Engineer: What surface of the target does the binder cover?

Analyst: A patch of loops, helix and strand on a D-isomer specific 2-hydroxyacid dehydrogenase NAD-binding domain-containing protein from Tylenchina. All structures and binding outcomes here are computed, not measured.

Engineer: The target sequence is: MTGNGIANSTIGILGLGRIGGTVAKLLEPFAPENIIYHNRKPKNECKYEYVSFEDLLSKSDYLIVCVDVSTINGILFDYNAFKKMKKSATFINISRGSIVNHDDLYKALSEGVIGAAGLDVTNPEPFPTDHPLFTLKNCIILPHIGSATVSTRKAMIKLSESNLINGLTGKPIIGPVL

The starting antibody Fv is: VH: QVQLVQSGAEVKKPGSSVKVSCKASGGSISKSFVSWVRQAPGQGLEWMGWILPINGQTNYAQKFQGRVIITADESSNTAYMELNSLKSEDTAVYYCAKTMLFYRDGIPRPSDNIFDIWGQGTMVTVSS VL: DIVLTQTPLSLPVSLGDQASISCRSSQSLLSSSGTNSLHWYLQKPGQSPKLLIYKASNRASGVPDRFSGSGSGTDFTLKISRVEAEDLGVYFCSQGYTMDTITFGAGTKLELK

Predicted complex (target, then binder):
């Protein structure tokens, strides 16, 4: 359970590269308690705390997925992964949808295994307009947005407006891209 | 079984705004996309945008971005479309329409933007 | 945007004729699941559009079997095996391939000769 939304929360970033680093900088003004990350290997001279994938799941109040999926085969986020997350956690995927089992995400959201989700990427492309994720109050699926950082900003604003994320209201969100 | 009933015809001056309502009965529209589609006299159909009432998410056609506001009140089972800065070329019949919703294994699914139920239409006339 | 081109724009018929209306999409409407997001509506004078055919070939509830839809990808056809007076009006195809945009064809007016 987050106290003041993003403020005093743990932000988890999967894939701290160019996009992940930009997302981390976007969120710093909201005063999170901690920004943690997971990559294949820790980054040299990084101000953010490196954690294992398991710790990323268990410690994040907001888990933002920014991996470069060109080298990844298979699902990283299935029902078992969601079960390891906090019940109050928000899952945001701005990477490709191919690493998420969307039927398991539907189950996790509808059963309260995690708190909310925001998606800008899907698998298949385009995202099926008949997917049951569209029927959930706690899931936002952004239609075909031009960049991952813009999509992250829009997803978090929309989730805040629907009271699924606290802490964005009244603060500017500054993206480095478009 | 679901019925969509729209508010009555309106006559407006250029530069003003109009807000058309679309009330559903006989079933909930919260899990369906609700679209607004207009038809100028003697012309075809033009999609304006949709709302997903359960979470309030909207998407607008580029032509109307910045002039149209689509909202929904889930508790009253009603969607609304507001069009601002009206011009004479906005004279049209405005329809609301909902997507088909069906269940598979108890899981509700909207359908490929298939408009199974349409409102009766609302004539909006913009003249000086 | 995905452009839908209907032909013909006007189709004069006698009652009992077979009628055929074409809808061509500027890009494929075939999803990875094997379904086509192409739908057909009939609008009679003074009325709202009514759904006839969805996903290229499925008849909506209450639609007579003289209506059939076919096609895949970019080319779609609506056929009426024997036109009746109640079939007169304007036929529109529509696409909902993505949640980004929804577009309609310009319409085909089915009218008596």
């Amino acid at each position: 359970m987050t106290g003041n939304g993003i403020a005093n929360s743990t932000i988890g970033i999967l894939g701290l590269g160019r996009i992940g680093g930009t997302v981390a900088k976007l969120l710093e003004p909201f005063a999170p308690e901690n920004i943690i990350y997971h990559n294949r290997k820790p980054k040299n001279e990084c101000k953010y705390e490196y954690v294992s994938f398991e710790d990323l799941l268990s410690k994040s109040d907001y888990l933002i997925v920014c991996v470069d999926v060109s080298t990844i085969n298979g699902i990283l986020f299935d029902y078992n992964a969601f079960k390891k997350m906090k019940k109050s956690a928000t899952f945001i995927n701005i990477s490709r949808g191919s690493i998420v089992n969307h039927d398991d995400l539907y189950k996790a959201l509808s059963e309260g295994v995690i708190g909310a989700a925001g998606l800008d990427v899907t698998n298949p492309e385009p995202f099926p307009t008949d997917h049951p994720l569209f029927t959930l109050k706690n899931c936002i699926i952004l239609p075909h947005i031009g960049s991952a950082t813009v999509s992250t900003r829009k997803a978090m604003i929309k989730l805040s407006e629907s009271n699924l994320i606290n802490g964005l209201t009244g603060k500017p969100i500054i993206g480095p891209v478009l | 079984q679901v019925q969509l009933v729209q508010s009555g015809a309106e006559v407006k001056k250029p530069g003003s705004s109009v807000k058309v309502s679309c009330k559903a009965s006989g079933g909930s529209i919260s899990k369906s996309f609700v679209s607004w589609v207009r038809q100028a006299p003697g012309q075809g159909l033009e999609w304006m945008g949709w709302i997903l009432p359960i979470n309030g998410q909207t998407n607008y056609a580029q032509k109307f971005q910045g002039r149209v506001i689509i909202t929904a009140d889930e508790s009253s089972n009603t969607a609304y479309m507001e069009l601002n800065s009206l011009k004479s070329e906005d004279t049209a019949v405005y329809y609301c329409a909902k997507t088909m919703l069906f269940y598979r294994d108890g899981i509700p699914r909207p359908s490929d933007n298939i408009f199974d139920i349409w409102g009766q239409g609302t004539m909006v006339t913009v003249s000086s | 945007d995905i452009v839908l081109t209907q032909t013909p724009l006007s189709l004069p018929v006698s009652l009992g004729d077979q009628a055929s209306i074409s809808c061509r999409s500027s890009q494929s409407l075939l999803s990875s699941s094997g379904t086509n997001s192409l739908h057909w509506y009939l609008q009679k004078p003074g009325q709202s559009p009514k759904l006839l055919i969805y996903k290229a070939s499925n008849r909506a509830s209450g639609v007579p079997d003289r209506f059939s839809g076919s096609g895949s990808g970019t080319d779609f056809t609506l056929k009426i095996s024997r036109v009746e007076a109640e079939d007169l009006g304007v036929y529109f195809c529509s696409q909902g391939y993505t949640m980004d945009t929804i577009t309609f064809g310009a319409g085909t007016k089915l009218e008596l000769k």

Numbering runs sequentially along each chain. H: and L: mark the binder's heavy and light chains, and target residues have no prefix. Does R to G at position H:109, in CDR-H3, leave less affinity than the starting design has?

Analyst: Yes, less is predicted. H:R109 rests against P132, and the glycine variant has no reliable pose. Losing that contact and loosening the loop could both contribute.

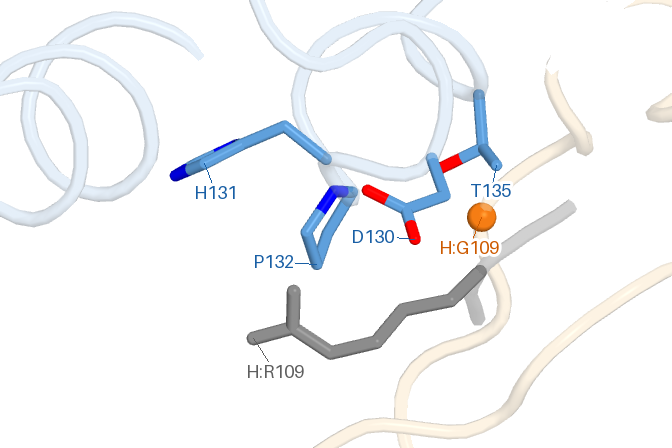
R to G at H:109 near D130, H131, P132 and T135, with the old side chain gray, the new one orange and target residues blue. Here and below, any dashes link polar atoms that lie close in one sampled model; only those that persist from model to model count as bonds in the text.

Engineer: In the model, does L to I at position H:52, in CDR-H2, tighten or loosen the complex?

Analyst: It tightens it, and this becomes the current lead. Both side chains touch F134. Nearby, H:N55 gains a hydrogen bond to the L136 backbone while H:I54 loses T135 and L136, so the new branching may reseat the loop.

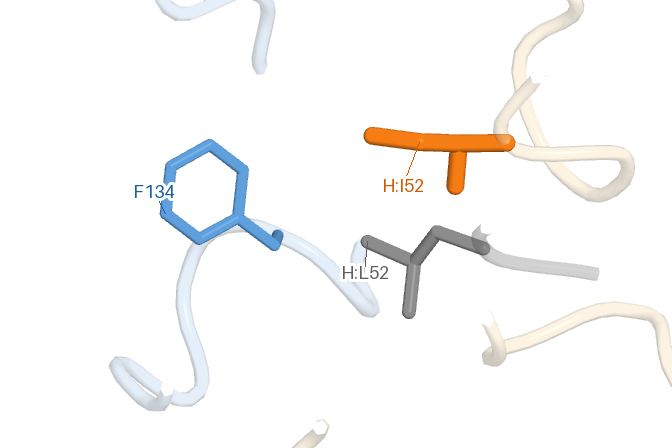
L to I at H:52, beside F134.

Engineer: Is I to M at position H:54, in the same loop, an improvement?

Analyst: No, a large predicted regression. H:I54 lies against K137, probably using the hydrocarbon part of that lysine. Methionine is hydrophobic too, but longer and more flexible, and its placement is uncertain.

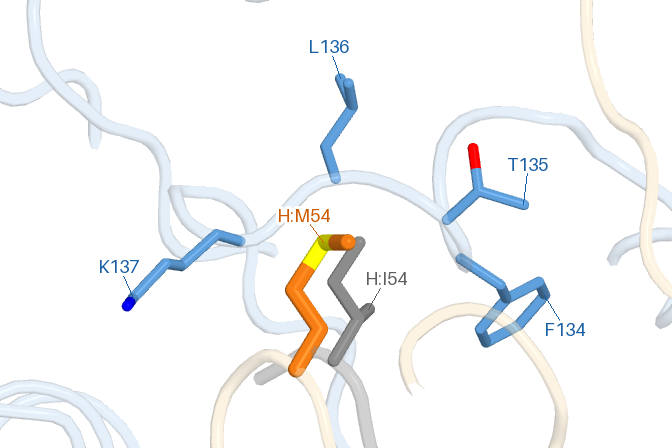
I to M at H:54, with F134, T135, L136 and K137.

Engineer: What would you anticipate from Q to R at position H:57, also in CDR-H2?

Analyst: A decline in predicted binding. H:Q57 touches I140 and hydrogen-bonds to the backbone of I141, in a strand. Arginine yields no dependable pose. I infer that the shorter, neutral amide suits that backbone better.

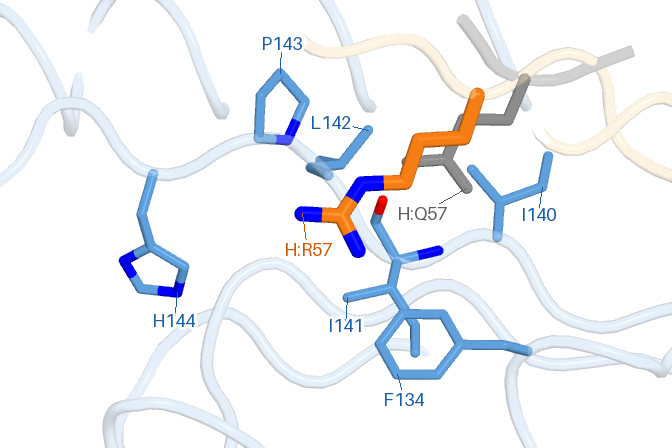
Q to R at H:57, with F134 and I140 through H144.

Engineer: Does I to K at position H:54 make a stronger or weaker binder than the current lead?

Analyst: A much weaker one, by prediction. It puts a positive charge where isoleucine meets K137. Repulsion is plausible, but the pose is unresolved, and charge cannot explain the methionine result.

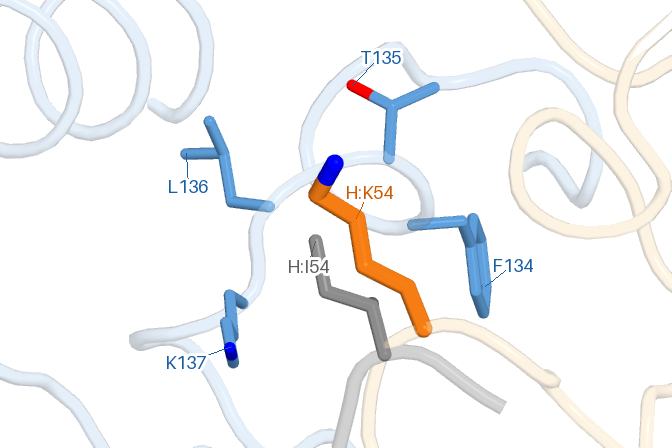
I to K at H:54, with F134 through K137.

Engineer: Might I to N at position H:54 bind more poorly?

Analyst: Yes, far poorer binding is expected. Asparagine is near isoleucine in size but polar, and again no trustworthy pose emerges. Together, the three replacements suggest that the spot against K137 needs a compact, branched hydrophobic side chain.

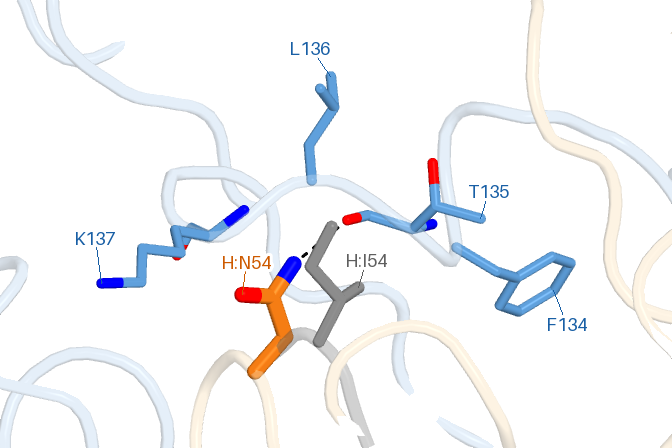
I to N at H:54, with F134 through K137.

Engineer: Does D to T at position H:112, in CDR-H3, retain less affinity?

Analyst: No, it is predicted to hold far more, and it becomes the current lead. H:D112 hydrogen-bonds to T129 but sits near the like charge of D130. Threonine makes a backbone-to-backbone hydrogen bond with T129 and fits against T129 and F134. H:I54 regains T135 and H:P110 adds H131, though H:I52 leaves F134. Relieved repulsion and closer packing probably both help.

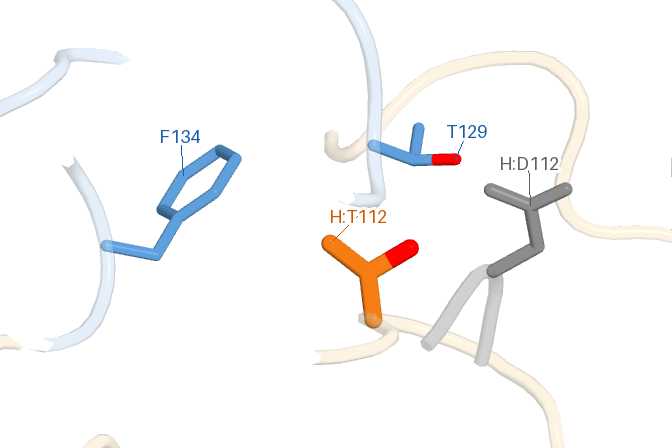
D to T at H:112, with T129 and F134 and the old binder laid onto the new pose.

Engineer: Does P to L at position H:110, in that loop, tighten or loosen the modelled complex?

Analyst: It loosens it greatly. H:P110 nestles against D130, H131, F134 and T135, while leucine keeps only F134. H:K31 and H:I54 also lose T135. New contacts, including a salt bridge from L:K55 to D130, evidently do not compensate.

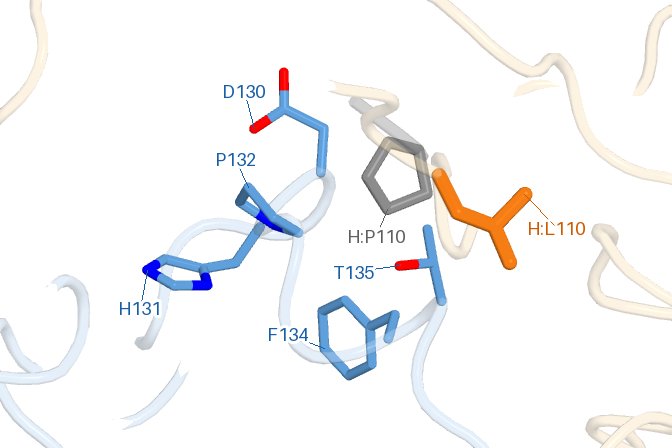
P to L at H:110, with D130, H131, P132, F134 and T135.

Engineer: Does N to S at position H:59, in CDR-H2, improve binding?

Analyst: No, the prediction is a steep regression. H:N59 leans on P143, whereas serine, probably too short, makes no lasting contact. H:Q57 gains packing on I141, but the binder loses touches at I140, P126 and L142.

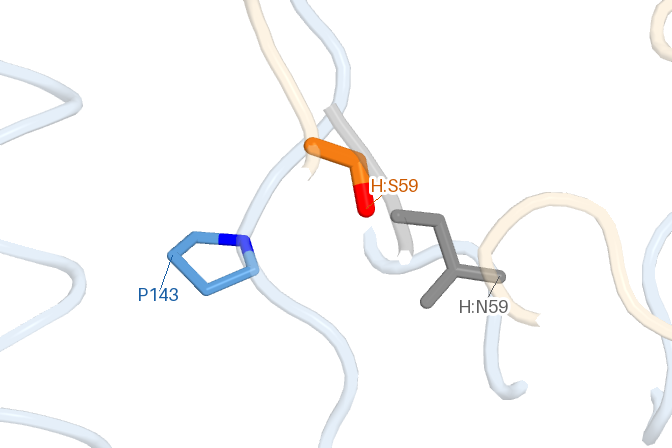
N to S at H:59, beside P143.

Engineer: What do you expect from D to W at position L:100, in CDR-L3?

Analyst: A sharp computed decline. L:D100 contacts P143 and H144 and hydrogen-bonds to the H144 backbone. Tryptophan spreads over V121, T122, I141, L142 and P143 but gives up that bond, and H:N59 loses P143. Its bulk seems to disturb the neighbors more than its reach helps.

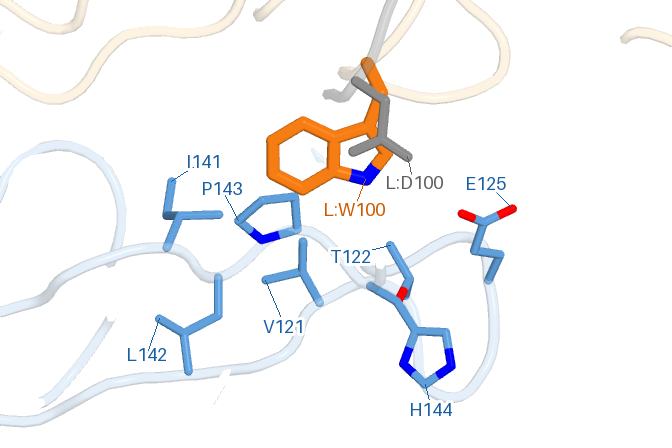
D to W at L:100, with V121, T122, E125 and I141 through H144.

Engineer: Is the variant with P to V at position H:110 stronger or weaker?

Analyst: Far weaker in the model. Valine keeps F134 and T135 but loses D130 and H131, as leucine does, and the same salt bridge appears. Both results suggest that proline's rigid ring shapes the loop to fit here.

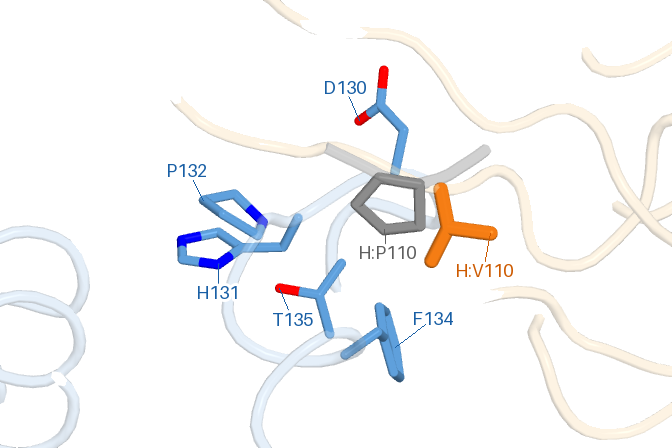
P to V at H:110, with D130, H131, P132, F134 and T135.

Engineer: Might M to W at position L:99, in CDR-L3, weaken binding?

Analyst: No, it should bind better by prediction, and it becomes the current lead. Tryptophan keeps methionine's contacts with F134, I141, L142 and P143 and adds T129. The broad ring probably fills this hydrophobic patch better, even though H:N55 loses its L136 hydrogen bond and I140 contact, and L:T98 slips from P126.

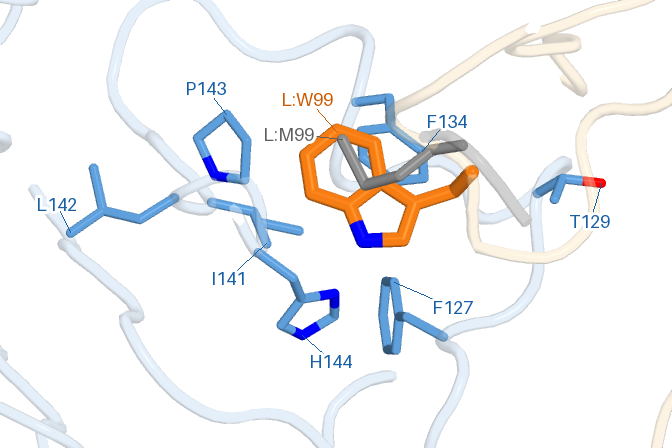
M to W at L:99, with F127, T129, F134 and I141 through H144.

Engineer: Does T to Q at position L:98, next door, cost affinity?

Analyst: No, predicted affinity stays about the same, so the current lead stands. Threonine only grazes P126, and glutamine brushes P126 and H144. Such light contact probably contributes little either way.

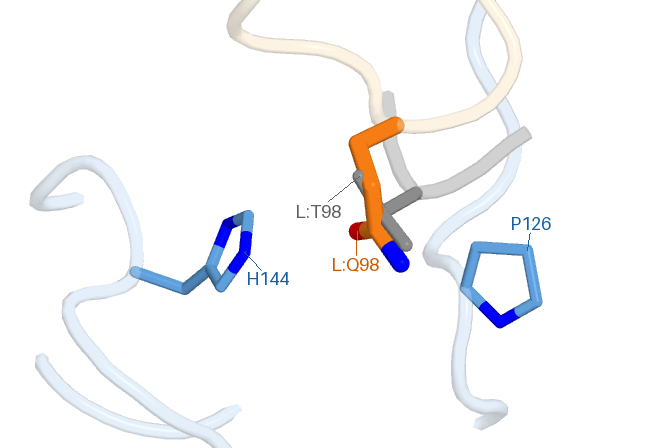
T to Q at L:98, with P126 and H144.

Engineer: Does K to F at position H:31, in CDR-H1, tighten or loosen things?

Analyst: It loosens the modelled complex. Both side chains meet T135, and H:R109 even regains P132, so the contacts do not explain the decline.

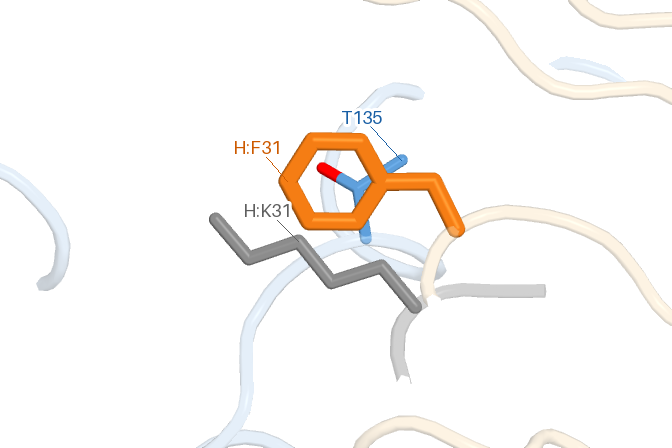
K to F at H:31, beside T135.

Engineer: Which design comes out best overall?

Analyst: The one carrying L to I at H:52, D to T at H:112 and M to W at L:99. It is predicted to bind far better than the start, with a confidently modelled interface.

Its sequence is: VH: QVQLVQSGAEVKKPGSSVKVSCKASGGSISKSFVSWVRQAPGQGLEWMGWIIPINGQTNYAQKFQGRVIITADESSNTAYMELNSLKSEDTAVYYCAKTMLFYRDGIPRPSTNIFDIWGQGTMVTVSS VL: DIVLTQTPLSLPVSLGDQASISCRSSQSLLSSSGTNSLHWYLQKPGQSPKLLIYKASNRASGVPDRFSGSGSGTDFTLKISRVEAEDLGVYFCSQGYTWDTITFGAGTKLELK

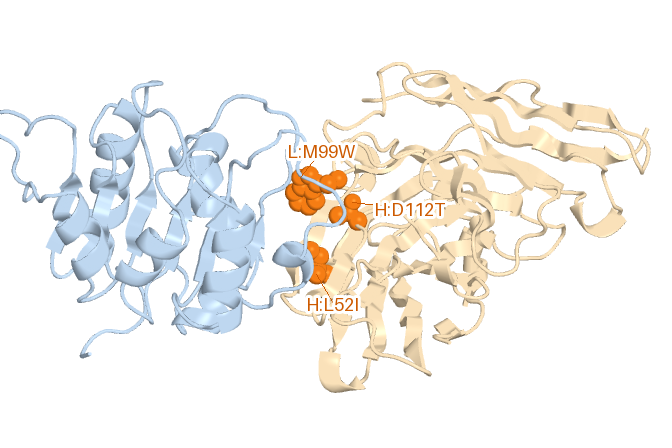
The whole final complex, target pale blue and binder pale orange, with side chains that differ from the start as orange spheres.

Engineer: So what does this target want from a binder?

Analyst: The predictions favor hydrophobic cover over F134 and I141 through P143, with a broad aromatic at L:99 alongside H:F33 and H:W50. They favor a small neutral residue at H:112 against T129, rigid proline at H:110, and isoleucine at H:52 and H:54. Polar side chains suit the exposed backbone: H:N55 at C139, H:Q57 at I141 and L:D100 at H144, with H:N59 reaching P143. L:98 appears more tolerant.

The predictions argue against an acid at H:112 beside D130, longer or polar residues at H:54, shortening H:59, and tryptophan at L:100. They also disfavor glycine at H:109, arginine at H:57 and phenylalanine at H:31. Extra bulk is favored where it extends existing packing, as at L:99, and disfavored where it costs a hydrogen bond to the H144 backbone and crowds out neighboring contacts.